The starting design is a 92-residue helical minibinder, modelled against the GemA protein of an Escherichia phage. Its fourth helix and the loop leading into it form the heart of the interface, while its first helix reaches across to a further, largely basic part of the target.

Target sequence: MSRTSLIKLIHVARRELQLDDDTYRAFLMQKTGKISCRELTVTQLEQVLDAMKERGFKKLNKYPRRRFKEHVTPREKVYKIWQQMAEDGFITDGGDVALDKYVQRLTAKRNGGQGVSTLAWCHGESLQVVLETLKQWHIRCIREAFSRHGLPLPVSPSGRELRGYDAMTAAYAHARKTRRMAQ

Starting binder: SLEDEFSDEAIYEAAQLVAELKDELSDDEEEFERQLSESREEFRQEFAAEGLSERLYEVALRVVREARERGYDSEDDIYDLLRFWIERVYGN

On the binder's helix 4, Asp77 and Asp80 form salt bridges with target Lys135, and Asp80 also pairs with target Lys77. Farther along, binder Arg83, Phe84 and Glu87 gather around target Gln128. In the preceding loop, binder Tyr72 hydrogen-bonds to target Glu132 and Gln136. Every structure here, and every gain, loss or tie, is computed rather than measured.

Each mutant is made from the best design so far, the incumbent, and compared with it. Replacements are always in the binder.

## Leu17Phe + Glu87Asp

Is Leu17Phe + Glu87Asp worth pursuing for binding? No, it is predicted to bind far worse. On helix 1, Phe17 only grazes target Thr4 and Lys8, where leucine had no lasting contact. On helix 4, the shorter Asp87 stays against target Gly124 and hydrogen-bonds to Gln128, but gives up glutamate's packing against target Glu125 and Gln128. Lost reach may matter, though the blame cannot be divided between the replacements.

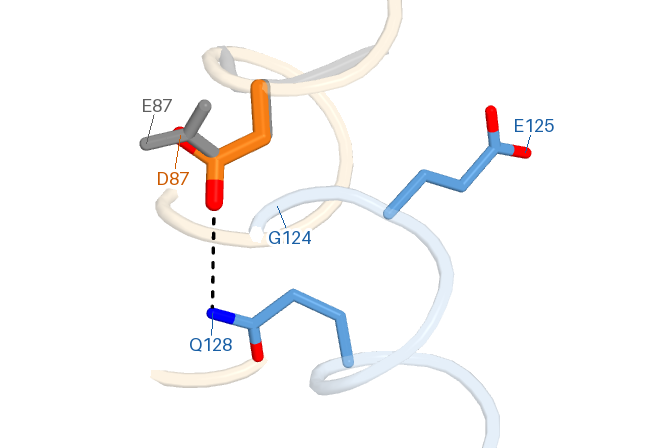
Glu87Asp near target Gly124, Glu125 and Gln128, with the old binder laid onto the new pose, the old side chain gray, the new one orange and target residues blue. Only one of the repeated predictions is pictured each time, with dashes for its possible hydrogen bonds; a bond that most other predictions lack is treated as absent in the text.

## Glu87Tyr

Does the Glu87Tyr mutant retain less affinity than the incumbent? No, it is predicted to retain about the same. Tyrosine lies against target Gly124, Glu125 and Gln128, just as glutamate does, suggesting that the site needs no negative charge. Elsewhere, helix 1 picks up target Arg67, while binder Gly71 loses its backbone hydrogen bond to target Gly164. A tie leaves the incumbent in place.

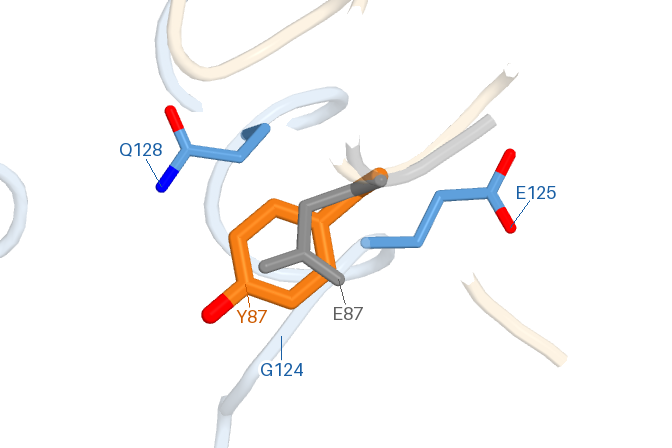
Glu87Tyr beside target Gly124, Glu125 and Gln128.

## Glu20Gln

Is Glu20Gln expected to enhance or reduce affinity? It is expected to reduce it. Glu20, on helix 1, rests against target Lys8 and His11. Glutamine keeps the histidine contact and hydrogen-bonds to target Arg15, but leaves the lysine. So basic a neighbourhood plausibly prefers an acid to a neutral amide.

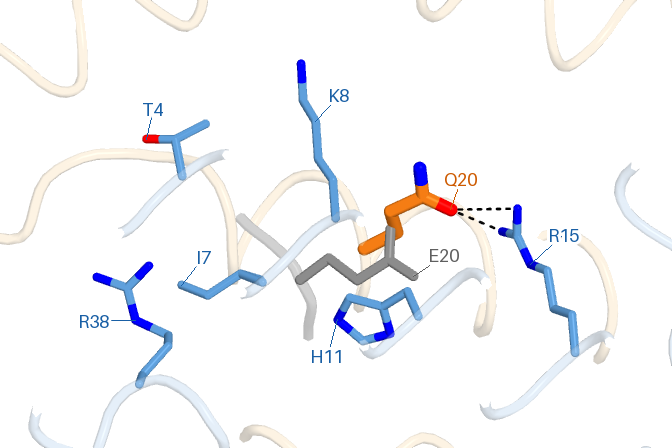
Glu20Gln among target residues including Lys8, His11 and Arg15.

## Leu21Asp + Tyr72Trp

Does Leu21Asp + Tyr72Trp gain or lose affinity? It loses predicted affinity. Position 21 on helix 1, previously unengaged, gains a salt bridge to target Lys8. In the loop, Trp72 adds packing against target Lys135 and bonds to the backbone of target Arg163, but tyrosine's hydrogen bonds to target Glu132 and Gln136 disappear and the pose shifts. Those bonds may be worth more than a larger ring, although neither replacement is tested alone.

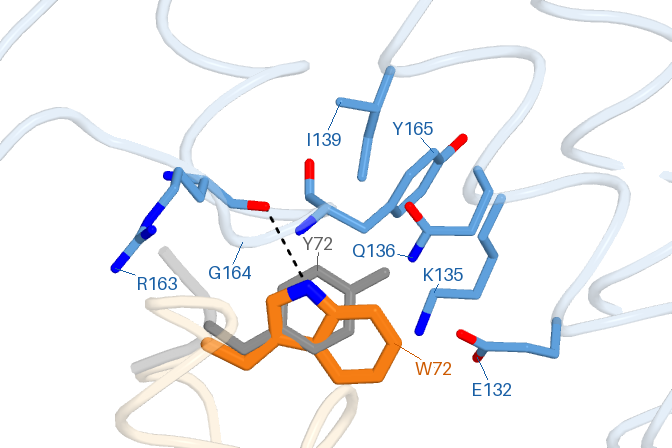
Tyr72Trp with target residues including Glu132, Lys135, Gln136 and Arg163.

## Ser26Asn

How does Ser26Asn affect the thermodynamic favourability of binding? In the prediction, it probably goes down. Neither side chain at this loop position holds a contact with the target, so there is no direct explanation. The binder does shift, losing the backbone bond between its Gly71 and target Gly164, along with some packing by its Tyr72 and Asp80.

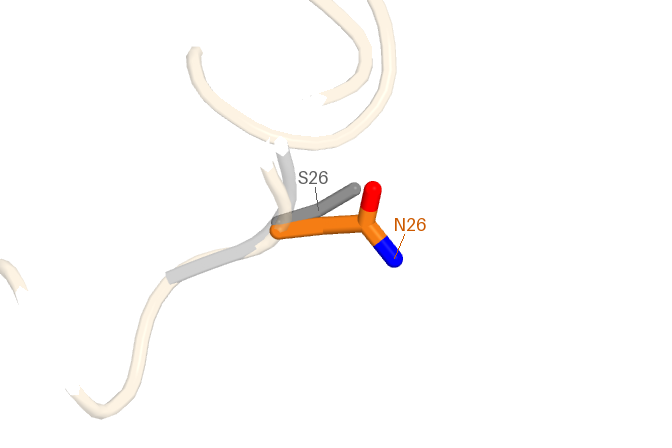
Ser26Asn, with the old binder overlaid on the new pose and no target residue near enough to draw.

## Asp27Asn

Is Asp27Asn worth pursuing? No, its modelled binding is worse. Asp27, in the loop after helix 1, forms a salt bridge with target Arg160. Asparagine is nearly the same shape and hydrogen-bonds to both target Arg160 and Arg38, yet that apparently does not make up for the missing charge.

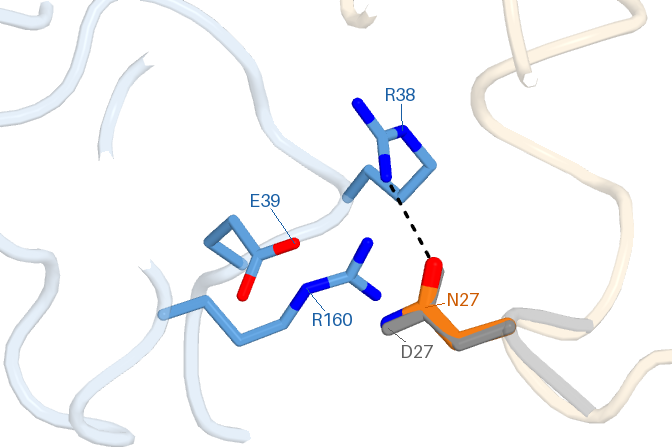
Asp27Asn near target Arg38, Glu39 and Arg160, with the old binder overlaid on the new pose.

## Asp76Trp + Asp77Arg

Does Asp76Trp + Asp77Arg retain less affinity than the incumbent? Yes, it is predicted to retain far less. Early in helix 4, Asp76 pairs with target Lys69, while Asp77 pairs with target Lys135 and hydrogen-bonds to the backbone of target Tyr165 and Asp166. The mutant cannot be placed reliably, so its contacts are unknown. A bulky ring and a positive charge likely disrupt this acid-dependent network, but their separate effects are unresolved.

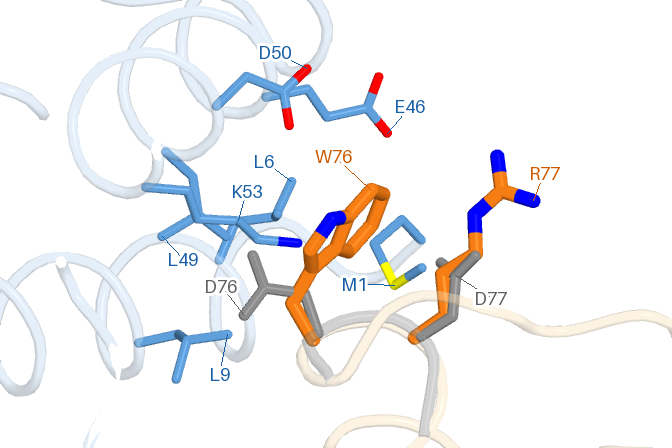
Asp76Trp + Asp77Arg, with the old binder overlaid on the new pose and target residues including Leu6, Leu9, Glu46 and Asp50.

## Glu24Ile

Should we expect Glu24Ile to enhance or reduce affinity? It is expected to do neither. Glu24, on helix 1, only brushes the target, whereas isoleucine settles against target Thr4, Ile7 and Lys8. Binder Glu42 and Glu46 also gain salt bridges to that lysine. The contacts do not explain why this brings no benefit.

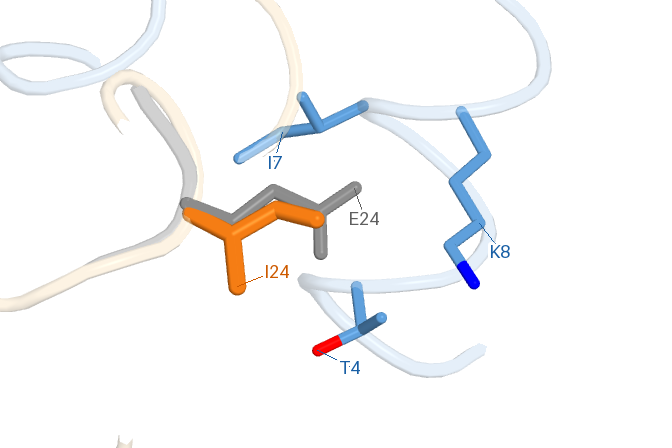
Glu24Ile beside target Thr4, Ile7 and Lys8, with the old binder overlaid on the new pose.

## Gln16Ser

Does Gln16Ser gain or lose affinity? Neither; computed affinity is about unchanged. Gln16, on helix 1, skims target Arg66 and Arg67, and serine makes a hydrogen bond to the former. New salt bridges from helix 1 may be offset by lost packing at binder Asp80 and Arg83.

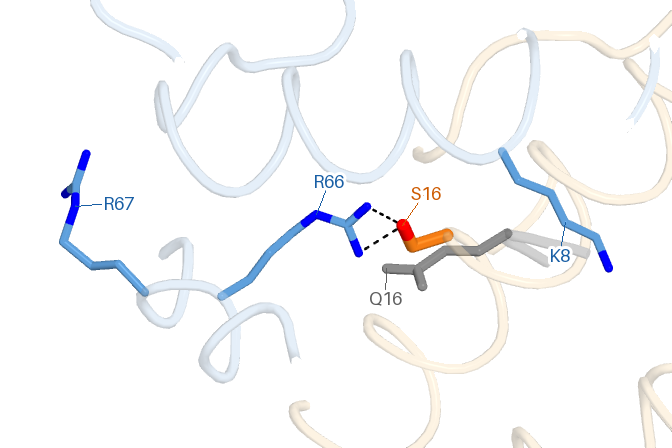
Gln16Ser with target Lys8, Arg66 and Arg67.

## Glu46Ala + Glu69Asp

What does Glu46Ala + Glu69Asp do to the favourability of binding? It is predicted to go down. Position 46, on helix 2, has no stable target contact in either form. Position 69, on helix 3, keeps its backbone hydrogen bond to target Arg163. The cost may be indirect, since binder Asp80, Arg83 and Phe84 all lose some packing.

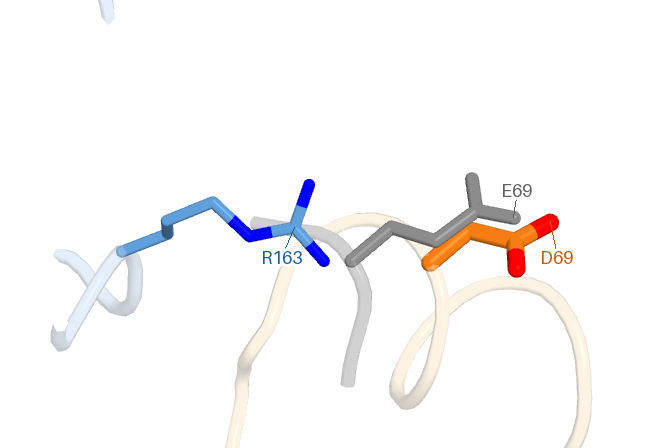
Glu69Asp beside target Arg163.

## Gln16Trp

Is Gln16Trp worth pursuing? Not for binding, which is predicted to stay about the same. The large ring turns glutamine's glancing contact into packing against target Arg15, Arg65 and Arg67. But the pose shifts, and binder Gly71 and Asp80 lose contacts. As with serine here, gains on helix 1 seem to be paid for at the centre.

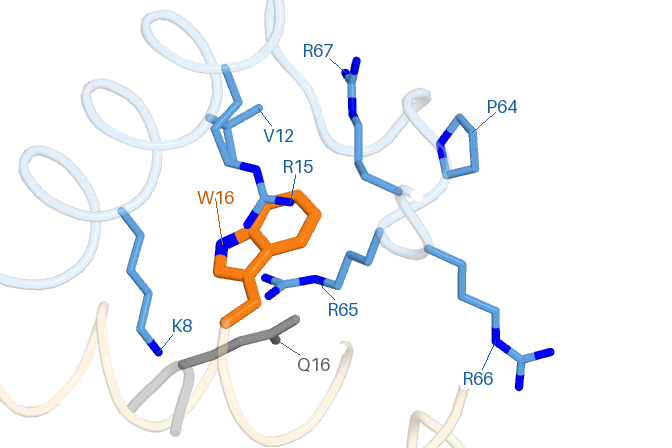
Gln16Trp among target residues including Arg15, Arg65 and Arg67.

## Glu69Asp

Does Glu69Asp alone retain less affinity than the incumbent? Yes, it is computed to retain less. The bond to target Arg163 survives, as it uses the binder's backbone. Helix 1 gains contacts with target Arg66 and Phe68, and binder Arg88 stops packing against target Glu125, none of which clearly explains the drop. The earlier loss with Glu46Ala + Glu69Asp therefore need not come from the alanine.

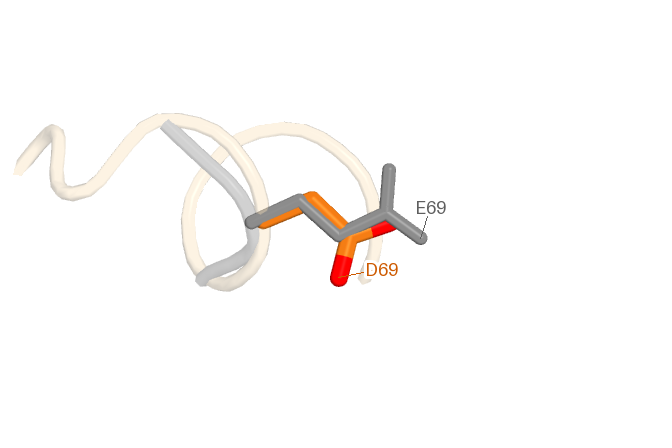
Glu69Asp, with the old binder overlaid on the new pose and no target residue within drawing range.

## Phe84Asp

Is Phe84Asp expected to be affinity-enhancing or affinity-reducing? It is expected to be neither. Phe84, on helix 4, leans on target Gln128 and Val129, while aspartate finds no steady partner. The binder shifts, giving up polar bonds to target Glu132 and gaining salt bridges from helix 1 to target Arg66 and Lys69. The tie may reflect compensation by a different pose.

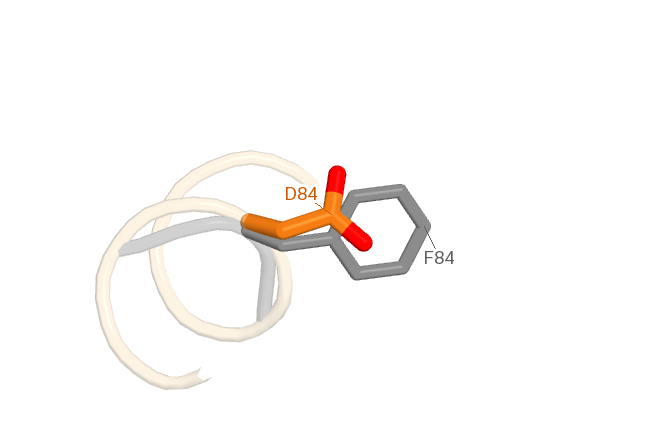
Phe84Asp, with the old binder overlaid on the new pose and no target residue close enough to show.

## Glu69Asp + Glu87Tyr

Does Glu69Asp + Glu87Tyr gain or lose affinity? It gains predicted affinity and displaces the starting design as the incumbent. Asp69 keeps the backbone bond to target Arg163, Tyr87 covers the same target Gly124, Glu125 and Gln128 as glutamate, and binder Arg88 loses its hold on target Glu125. These contacts do not account for the gain. Separately, Glu69Asp is harmful and Glu87Tyr neutral, so the benefit appears to belong to the combination.

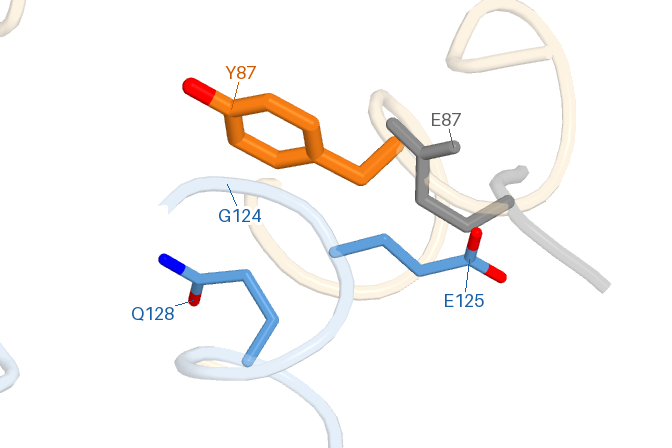
Glu87Tyr in the double mutant, with target Gly124, Glu125 and Gln128.

## Arg70Gln

How is the favourability of binding affected by Arg70Gln? In the model, it is essentially unaffected. Arg70, at the end of helix 3, forms a salt bridge with target Glu132, whereas glutamine only grazes target Glu132, Gln136 and Arg163. The bridge seems dispensable, but with nothing gained, arginine stays.

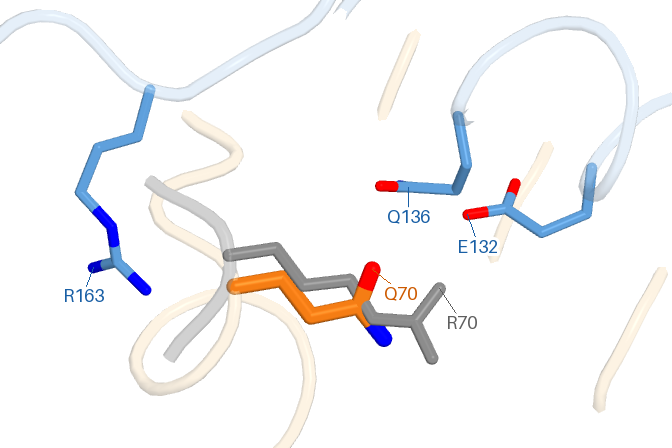
Arg70Gln near target Glu132, Gln136 and Arg163.

## Phe84Leu

Is Phe84Leu worth pursuing for binding? Yes, it is predicted to bind better, and it is carried forward. In the incumbent, Phe84 touches target Gln128, Val129 and Glu132. Leucine keeps the first two, and binder Arg88 regains its salt bridge to target Glu125, though it also nears the like-charged target Arg110. A smaller hydrophobic side chain may let helix 4 seat more comfortably while preserving packing that aspartate abandons.

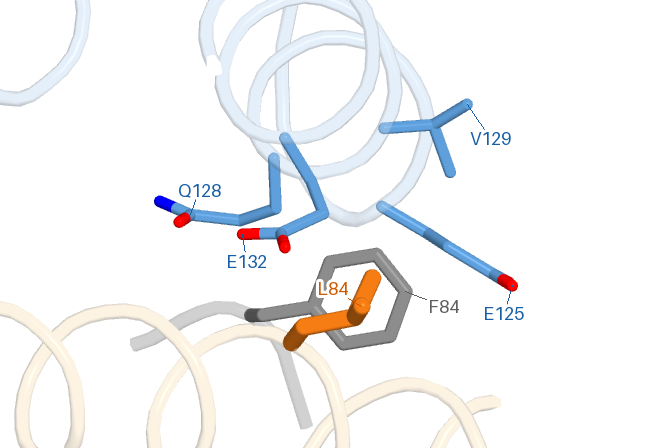
Phe84Leu with target Glu125, Gln128, Val129 and Glu132.

## Glu24Leu

Does Glu24Leu retain less affinity than the incumbent? No, it is predicted to hold more, and becomes the new incumbent. In this background, Glu24 hydrogen-bonds to target His11 and pairs with target Arg38. Leucine trades these for packing against target Ile7 and His11, and binder Leu84 now reaches target Glu132. Covering a nonpolar patch plausibly helps. Isoleucine's earlier tie suggests that hydrophobicity alone is not enough, and that shape or the intervening replacements also matter.

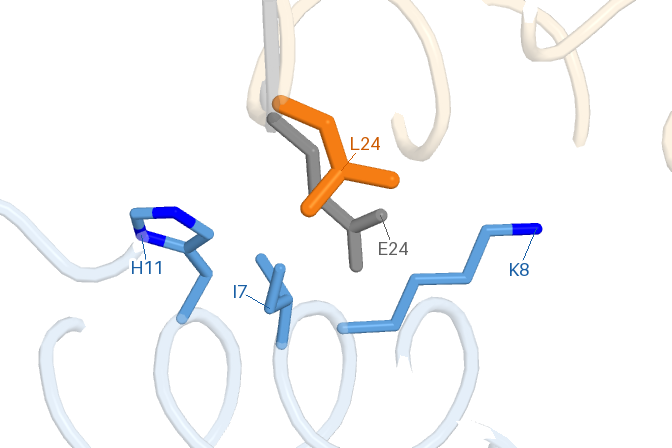
Glu24Leu beside target Ile7, Lys8 and His11, with the old binder overlaid on the new pose.

## Asp23Trp

Is Asp23Trp expected to raise or lower affinity? It is expected to do neither, and is not kept. Asp23, on helix 1, has no persistent target contact in the incumbent. Tryptophan lies against target Lys8, but binder Leu24 comes off target Ile7 and binder Glu50 loses its salt bridge to target Arg65. The gains and losses appear to cancel.

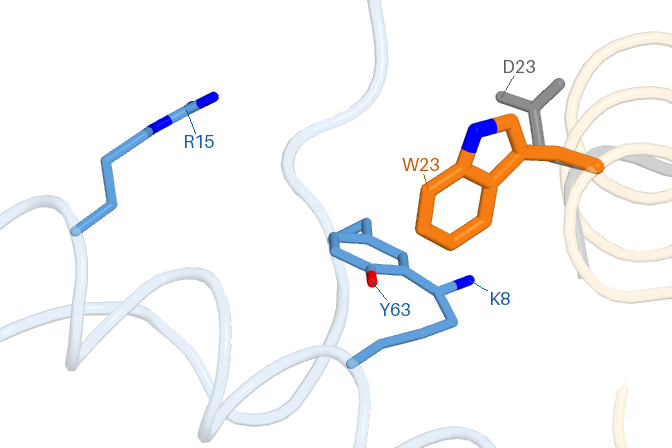
Asp23Trp with target Lys8, Arg15 and Tyr63.

## Arg70Tyr

Does Arg70Tyr gain or lose affinity? Neither; predicted affinity is about the same, and the incumbent stands. Tyrosine exchanges the salt bridge to target Glu132 for packing against that residue and target Gln136, while binder Arg88 loses its bridge to target Glu125. Together with the glutamine result, this suggests a tolerant position.

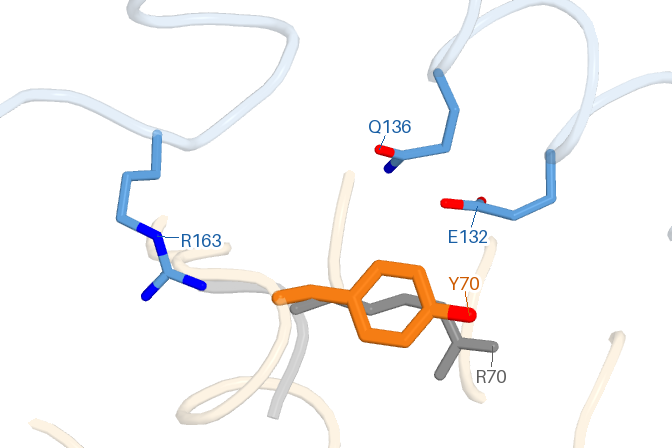
Arg70Tyr near target Glu132, Gln136 and Arg163.

## What GemA wants from a binder

The best design overall carries Glu24Leu + Glu69Asp + Phe84Leu + Glu87Tyr. It is predicted to bind far better than the starting design, with a confidently modelled interface.

Final binder: SLEDEFSDEAIYEAAQLVAELKDLLSDDEEEFERQLSESREEFRQEFAAEGLSERLYEVALRVVREARDRGYDSEDDIYDLLRLWIYRVYGN

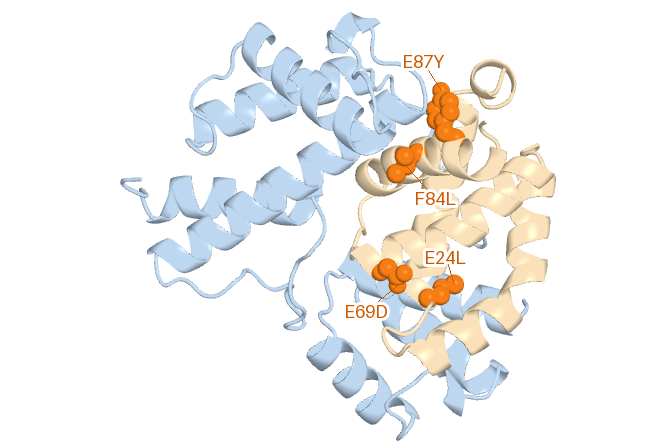
The whole final complex, with the target pale blue, the binder pale orange and the side chains that differ from the start as orange spheres.

The predictions favour an acidic start to the binder's helix 4, keeping Asp76, with Asp77 and Asp80 engaging the target's Lys135 and Lys77 region. In the preceding loop, they favour keeping binder Gly71 against the target backbone and Tyr72 bonded to target Glu132 and Gln136. Acids also fare better than their amides at binder positions 20 and 27, which face basic target residues.

For packing, the predictions favour leucine at binder position 84, against target Gln128 and Val129, and at position 24, against target Ile7 and His11. Binder Tyr87 and Asp69 help as a pair, though neither does alone. Binder positions 16, 23 and 70 tolerate the replacements tried without rewarding them.

The modelled results argue against neutralising binder Glu20 or Asp27, combining Leu21Asp with Tyr72Trp, and especially against pairing Leu17Phe with Glu87Asp or putting bulk and positive charge at positions 76 and 77. Large rings added to helix 1 make new contacts, but they cost others and bring no predicted gain.